Student: The target is the bacterial large ribosomal subunit protein bL21: MLAVIATGGKQYLVKNGEVLKIEKLEVVAGDKVNFDKVLLMADDDGSNAKVGTPYLDGVKVEANVVRQGKNRTLRVEKFKRKVRYHKVHGQRQRFTEVKFA

The starting antibody Fv, numbered sequentially along each chain, is: VH: EVQLQESGPSLVKPSQTLSLTCSVTGDSITKRNWSWIRKFPGNKLEYMGYIDYKGSTFYHPSLKSRISITRDTSKNQYYLQLNSVTTEDTATYYCASYPLDVWGAGTTVTVSS VL: DIVLTQSPATLSVTPGDSVSLSCRASQSVGKIIHWYQQKSHESPRLLIKYALFQNSGIPSRFSGSGSGTDFTLSINSVETEDFGMYFCQQAFAKPSTFGGGTKLEIK

Structure prediction before any mutation:
């Protein structure tokens, strides 16, 4: 089954068994999460698609929390008196990794 | 069948406020998200913002200081206000329903002295 | 903002040709890309949702593919009514953005 979910201000097209990093949720590894903001549902081959306006009523997509994590972000900066490159230890974006049932 | 129609002035002077109305028929505006999109000369499209089915709004960051999107559920209408316009705001303005499958006919607004 | 680059800017074809229009994103948008057609003096028309799903009433000759940063709208056997502008849109992250468009014109 294919679905489009909205979470964390973003949208994701997901399928059963998929592992995906999404915007951080306040959950722990092993938790089950239900996404109730579902924009689209379809069969595995994309057939029988149902589209919400914006969300499909009574539809939820379940996932298991795999882990919490942080990405590395590398940024180059120029300093005022001399052209100097240094590796900025940038903000690491937090994510929740989930597996869809 | 959902239908949308824009209305408002076709000419606005610089520094004034552009005000447009989108009239919706065929469904209640409380059941969908409603957007304003504009097309500049040269075929560039800009997603200006939306009002969601609960009345909350999102605005493009470049417009946030001067845009307002509101609705009147009793009239089944939603509105665009764009303050302090310049000639760069000359465009065709469209209202549209999520998932942008129904669009109004569009209204061309010229900002000129 | 996520920038969408469409290529080519103009595509001149004869009716019956099959064509592919490209949309390239400045960062991954997963599959959250929509495609629109706009003919002269008309409003945009939604063709393809979420890279893959044909909108209701759209002819089967229109199809979409791609994921991540590279997306394609395909038109098998272009018909005379297909000439016009084509836009892609990402709705992955706010603000939603559009590509600069591809003009499909008769040779």
């Amino acid at each position: 089954m294919l679905a489009v979910i909205a979470t964390g201000g973003k949208q994701y097209l997901v399928k059963n068994g998929e592992v995906l990093k999404i915007e951080k949720l306040e959950v722990v590894a092993g938790d089950k999460v239900n996404f109730d903001k579902v924009l689209l549902m379809a069969d595995d081959d994309g057939s029988n698609a149902k589209v919400g306006t914006p969300y499909l009523d009574g539809v939820k997509v379940e996932a298991n929390v795999v882990r919490q994590g942080k990405n590395r972000t590398l940024r180059v900066e120029k300093f005022k008196r001399k052209v100097r490159y240094h590796k900025v230890h940038g903000q690491r974006q937090r994510f929740t990794e989930v597996k869809f049932a | 069948e959902v239908q949308l129609q824009e209305s408002g002035p076709s000419l606005v002077k610089p520094s004034q406020t552009l005000s447009l109305t989108c009239s919706v028929t065929g469904d209640s505006i409380t059941k969908r998200n409603w957007s304003w999109i504009r097309k500049f000369p040269g075929n560039k499209l800009e997603y200006m913002g939306y009002i969601d089915y609960k009345g909350s709004t999102f605005y493009h960051p470049s417009l946030k200081s001067r845009i307002s999107i509101t609705r009147d559920t009793s009239k089944n209408q939603y509105y665009l206000q764009l303050n302090s316009v310049t000639t760069e705001d000359t465009a065709t303005y469209y209202c549209a329903s999520y998932p942008l499958d129904v669009w109004g006919a569009g209204t061309t607004v010229t900002v000129s002295s | 903002d996520i920038v969408l680059t469409q290529s080519p800017a103009t595509l001149s074809v004869t009716p019956g040709d099959s064509v592919s229009l490209s949309c390239r994103a400045s960062q991954s948008v997963g599959k959250i890309i929509h495609w629109y057609q706009q003919k002269s003096h008309e409003s945009p028309r939604l063709l393809i949702k979420y890279a893959l799903f044909q909108n209701s009433g759209i002819p089967s000759r229109f199809s979409g593919s791609g994921s991540g940063t590279d997306f394609t709208l395909s038109i098998n056997s272009v018909e005379t009514e297909d000439f016009g502008m084509y836009f892609c849109q990402q709705a992955f992250a706010k603000p939603s953005t559009f590509g600069g468009g591809t003009k499909l014109e008769i040779k």

Tutor: Every structure and outcome here is a computed prediction, and none is an experimental measurement.

Student: The first variant combines heavy-chain K31R with light-chain G30N/L52F. K31 grazes target T53 and P54, while G30 and L52 have no stable contact. What happens?

Tutor: Predicted affinity rises, and all three swaps stay in the incumbent, the best design so far. R31 still only grazes, but N30 packs against target Y12 and hydrogen-bonds to the L13 backbone, while F52 rests on L13. Putting two idle positions to work probably explains the gain.

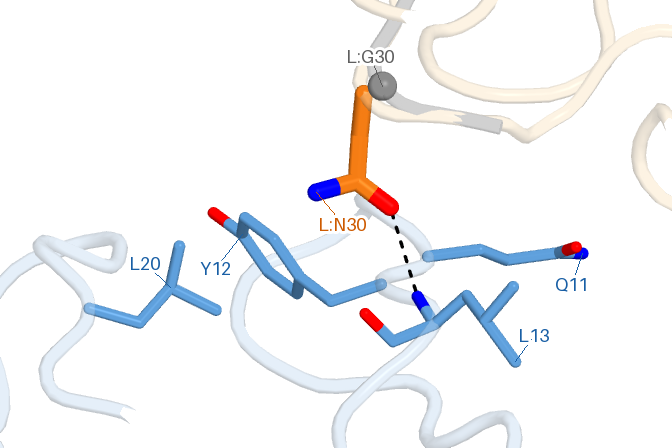
Light-chain G30N near target Y12 and L13, with the old side chain gray, the new one orange and target residues blue. Dashes in these pictures mark polar contacts in a single prediction; some don't hold up in repeat predictions, and the text doesn't count them.

Student: What about light-chain N30D/F52K, at those same positions facing target Y12 and L13?

Tutor: Predicted affinity falls sharply. D30 keeps the backbone hydrogen bond but leaves Y12, and K52 merely brushes target L2. Charged side chains seem poor partners for this largely nonpolar patch.

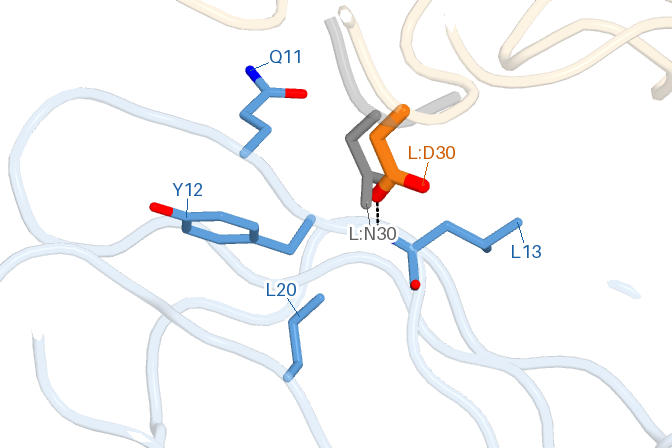
Light-chain N30D beside target Y12 and L13.

Student: Next is light-chain F53I/A91S. F53, in CDR-L2, lies against target L13, L40, A42, G46 and A49, while A91, in CDR-L3, just reaches Q11.

Tutor: The pair is expected to help and joins the incumbent. I53 touches only L40 and G46, but S91 hydrogen-bonds to Q11, and heavy-chain R31 gains a backbone hydrogen bond to target T53. The small hydroxyl may suit Q11's amide, or isoleucine may fit more comfortably.

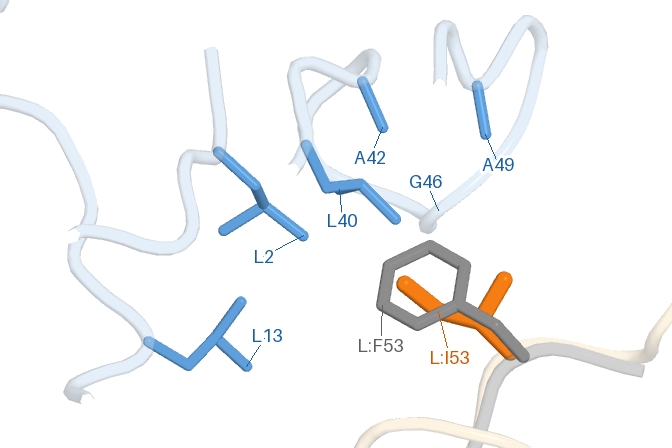
Light-chain F53I among target L13, L40, A42, G46 and A49.

Student: How about heavy-chain N33L with light-chain I32L? N33 sits on target P54, and I32 covers Q11, Y12 and L13.

Tutor: Predicted affinity is much lower. Heavy-chain L33 still meets P54, but light-chain L32 loses L13, and heavy-chain Y98 loses a hydrogen bond to Q11. Leucine branches farther from the backbone than isoleucine, which may spoil a close fit.

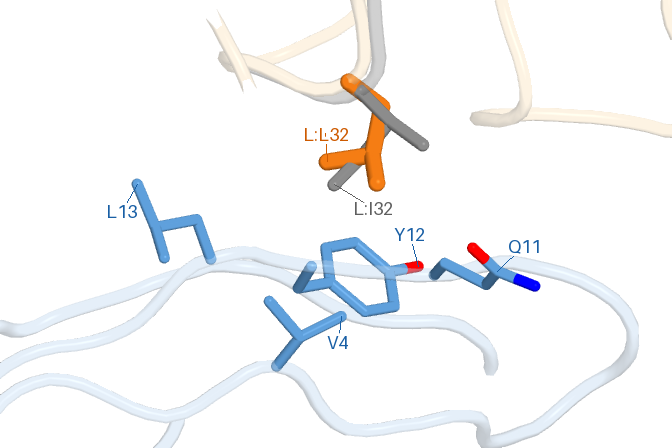
Light-chain I32L against target Q11, Y12 and L13.

Student: Then comes heavy-chain Y98E with light-chain N55D. Y98, in CDR-H3, bonds to target Q11 and packs against L39 and P54. N55 holds no lasting contact.

Tutor: Predicted affinity is higher, making this the incumbent. Neither E98 nor D55 settles against the target, so the contacts don't explain the gain.

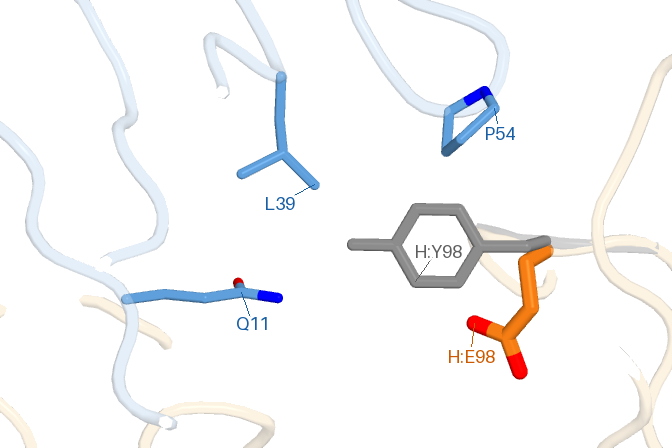
Heavy-chain Y98E with target Q11, L39 and P54.

Student: And heavy-chain R32Q/N33L? These CDR-H1 residues rest on target T53 and P54, respectively.

Tutor: Predicted affinity is essentially unchanged, so the incumbent stays. Both contacts survive, and Q32 adds a backbone-to-backbone hydrogen bond with T53. This loop appears tolerant, which points to light-chain I32L as the earlier problem, although the background has since changed.

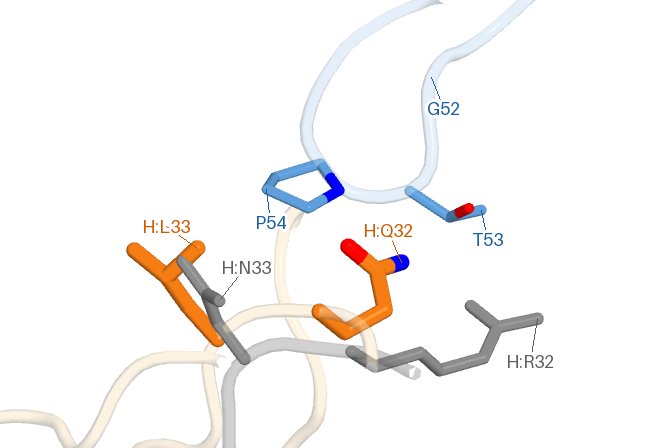
Heavy-chain R32Q/N33L beside target T53 and P54.

Student: What does light-chain N30Q/I53F do? N30 engages target Y12 and the L13 backbone, and I53 touches L40 and G46.

Tutor: It is expected to reduce affinity. Q30 keeps both interactions and adds packing on L13, while F53 regains L13, A42 and A49. The larger residues may crowd L13, but the contacts show no clear cause. Touching more of the target doesn't guarantee a better prediction.

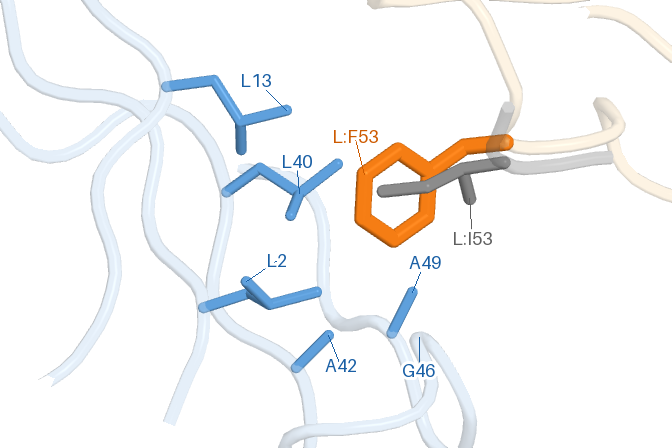
Light-chain I53F facing target L13, L40, A42, G46 and A49.

Student: Consider heavy-chain R31M with light-chain N30S/I32M. R31 skims target T53, while N30 and I32 together cover Q11 through L13.

Tutor: Predicted affinity drops steeply, and the complex has no reliable modelled arrangement. Shortening N30 and making I32 more flexible could loosen the hold on that strand, but the three swaps can't be separated.

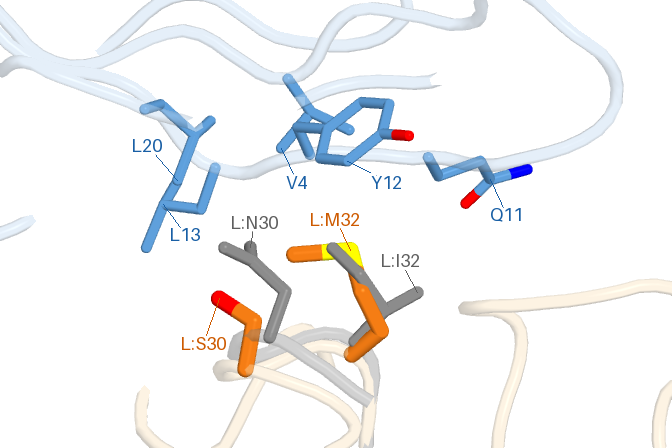
Light-chain N30S/I32M near target Q11, Y12 and L13.

Student: How does light-chain Y50L/F92Y fare? Y50 lies on target V4 and L40. F92 packs against K10 and Y12, and its backbone bonds to that of Q11.

Tutor: It is expected to hurt badly. Both replacements keep those contacts, and L50 adds L13. However, light-chain I53 loses L40 and S91 loses its bond to Q11, suggesting that the altered shapes unseat their neighbors.

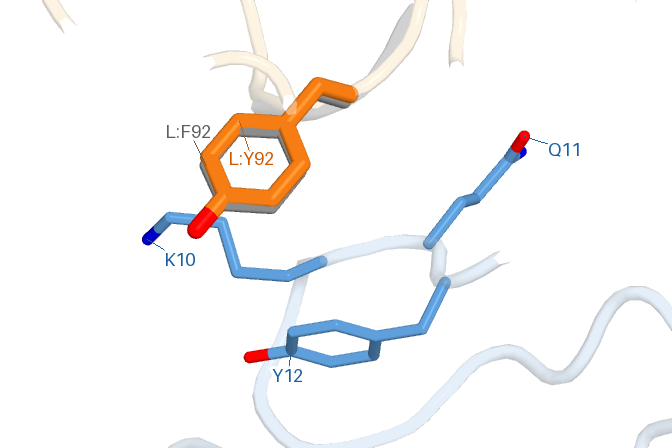
Light-chain F92Y alongside target K10, Q11 and Y12.

Student: What of light-chain N30P/S91N? The old residues hydrogen-bond to the target's L13 backbone and Q11, respectively, and N30 also touches Y12.

Tutor: Predicted affinity is far lower. Both bonds vanish, leaving P30 grazing L13 and N91 grazing Q11. Proline has no polar side chain to offer, and asparagine may be too long for serine's place.

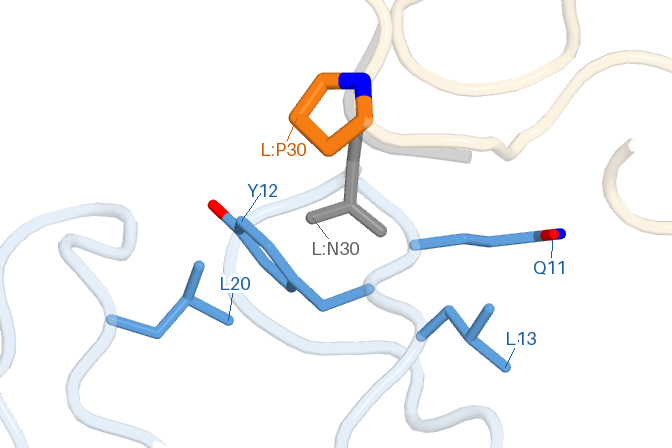
Light-chain N30P next to target Y12 and L13.

Student: Now heavy-chain R31K with light-chain A93E. R31 lightly touches target T53, and A93 packs against K10.

Tutor: Predicted affinity holds about level, and neither swap is kept. K31 brushes T53 and P54, while E93 forms a salt bridge with K10. That charge pair may only repay the cost of shedding water.

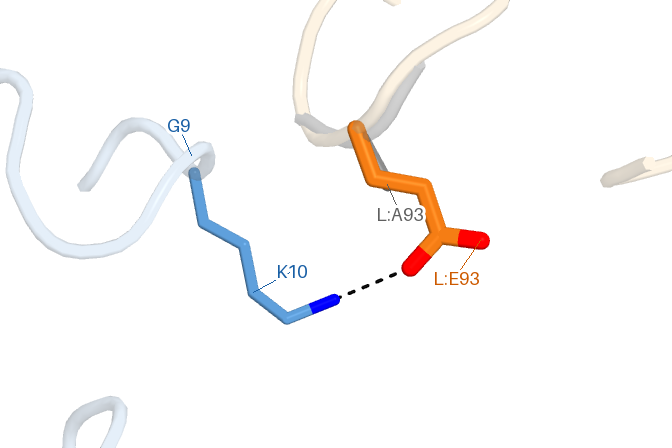
Light-chain A93E by target G9 and K10.

Student: And heavy-chain P99I with light-chain F92D? P99 just reaches target V51, while F92 lies along K10, Q11 and Y12.

Tutor: Predicted affinity falls a long way. I99 still only grazes V51. D92 makes a salt bridge with K10 but gives up the ring's packing and the backbone bond. Although light-chain Y50 gains a hydrogen bond to Q11, light-chain N30 loses both its interactions and heavy-chain N33 leaves P54. The ring probably helps seat the whole interface.

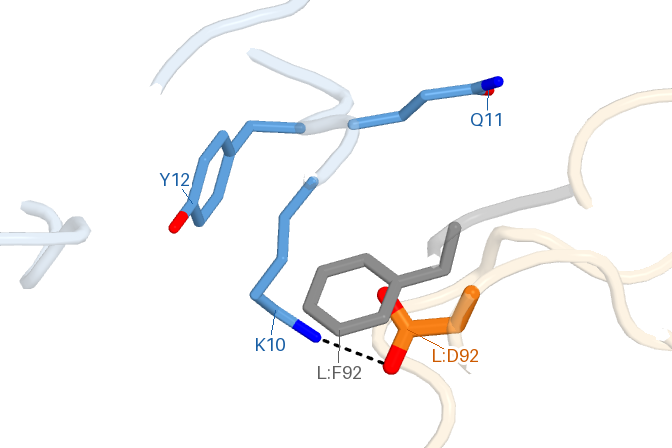
Light-chain F92D with target K10, Q11 and Y12.

Student: What happens with light-chain F52W/S91G/F92L? In the incumbent, F52 covers target L2 and L13, S91 bonds to Q11, and F92 spans K10 through Y12.

Tutor: The trio is expected to reduce affinity greatly, and no trustworthy placement emerges. The bulkier ring at 52, the missing hydroxyl at 91 or the lost ring at 92 could each contribute.

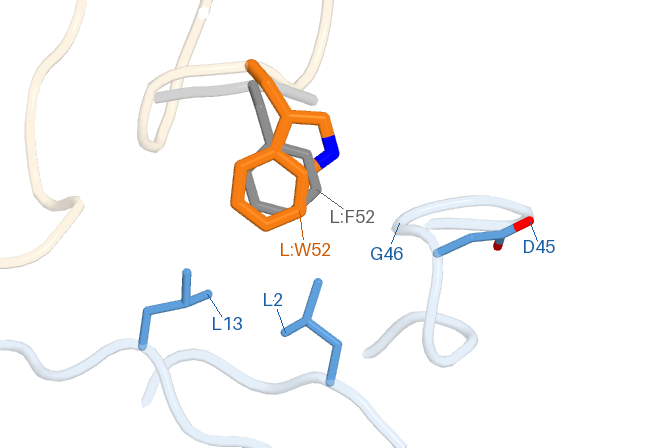
Light-chain F52W near target L2, L13, D45 and G46.

Student: Suppose light-chain N30G/F52L restores two starting residues, replacing those that meet target L2, Y12 and L13?

Tutor: Predicted affinity is much lower. G30 makes no stable contact, L52 only skims target D45 and G46, and light-chain I53 loses G46. This supports crediting the light-chain pair for the first variant's gain, without dividing the credit between them.

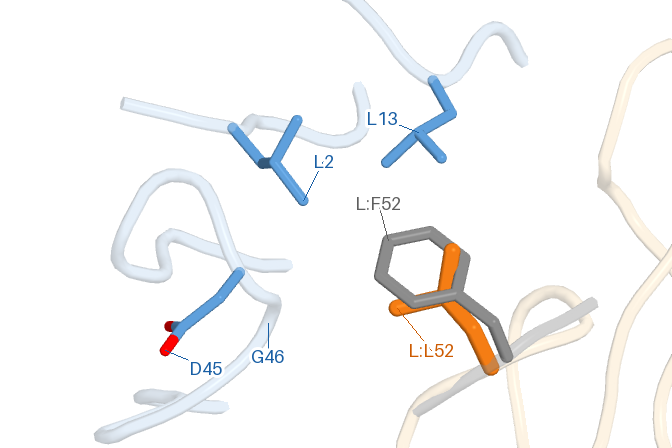
Light-chain F52L amid target L2, L13, D45 and G46.

Student: How about light-chain K49G/F52Y? K49 is a framework residue brushing target L40 and V51, and F52 sits on L2 and L13.

Tutor: That is expected to hurt. Y52 keeps both leucines, but G49 has no lasting contact and light-chain I53 slips off G46. Removing the lysine may loosen CDR-L2, or the added hydroxyl may sit poorly near the leucines.

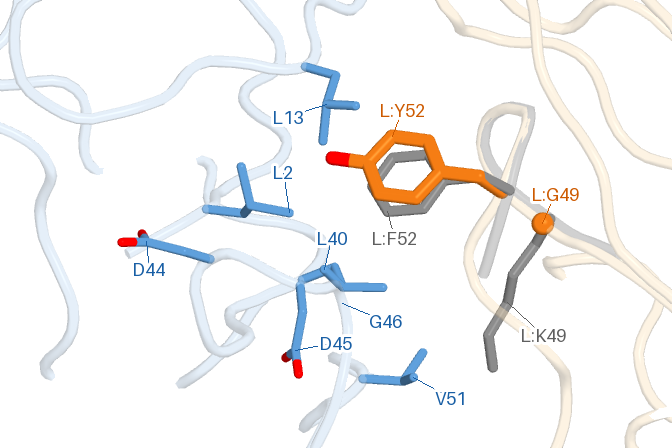
Light-chain K49G/F52Y with target L2, L13, L40 and V51.

Student: And heavy-chain R32S/N33V with light-chain F52D? The old residues touch target T53, P54 and the L2 and L13 pair, respectively.

Tutor: Predicted affinity falls heavily, with no dependable model of the complex. Aspartate is a plausible culprit, since it brings charge to two leucines and may repel target D45, but the heavy-chain swaps could also matter.

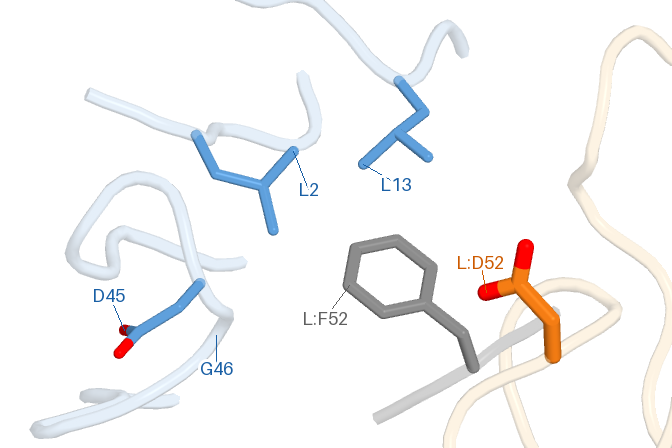
Light-chain F52D near target L2, L13 and D45.

Student: Which design is best overall?

Tutor: The fifth variant, carrying heavy-chain K31R/Y98E and light-chain G30N/L52F/F53I/N55D/A91S. Its predicted affinity is far higher than the starting design's, and its interface is modelled with confidence.

Its sequence is: VH: EVQLQESGPSLVKPSQTLSLTCSVTGDSITRRNWSWIRKFPGNKLEYMGYIDYKGSTFYHPSLKSRISITRDTSKNQYYLQLNSVTTEDTATYYCASEPLDVWGAGTTVTVSS VL: DIVLTQSPATLSVTPGDSVSLSCRASQSVNKIIHWYQQKSHESPRLLIKYAFIQDSGIPSRFSGSGSGTDFTLSINSVETEDFGMYFCQQSFAKPSTFGGGTKLEIK

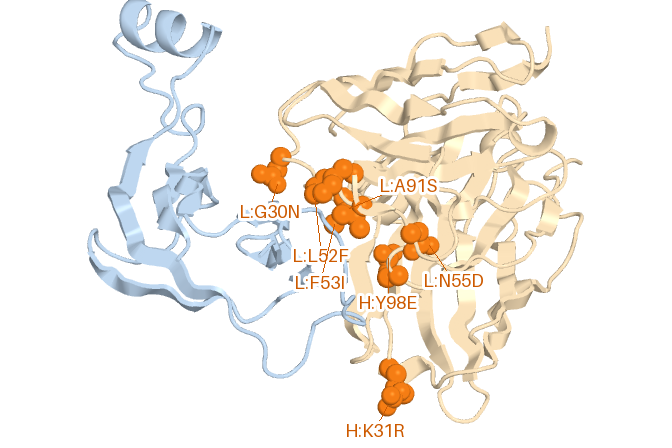
The whole final complex, with the target pale blue, the binder pale orange and side chains that differ from the start as orange spheres.

Student: So what does this target want from a binder?

Tutor: The predictions favor a close light-chain fit along the target strand from K10 to L13. That means a neutral amide at N30 to bond with the L13 backbone, branched I32 across Q11 through L13, a small hydroxyl at S91 for Q11, and the F92 ring against K10 and Y12. Light-chain K31 and A93 add packing on L13 and K10.

On the neighboring hydrophobic surface, they favor light-chain F52 over target L2 and L13, Y50 over V4 and L40, and compact I53 against L40 and G46. Heavy-chain R32, N33 and Y53 cover target T53 and P54, with some apparent freedom at 32 and 33.

They argue against charge at light-chain 30, 52 or 92, and against assuming that similar side chains are interchangeable at light-chain 32 or 92. Salt bridges to target K10 bring no predicted net gain in the variants that form them. Because every variant combines swaps, these preferences for individual positions remain inferences.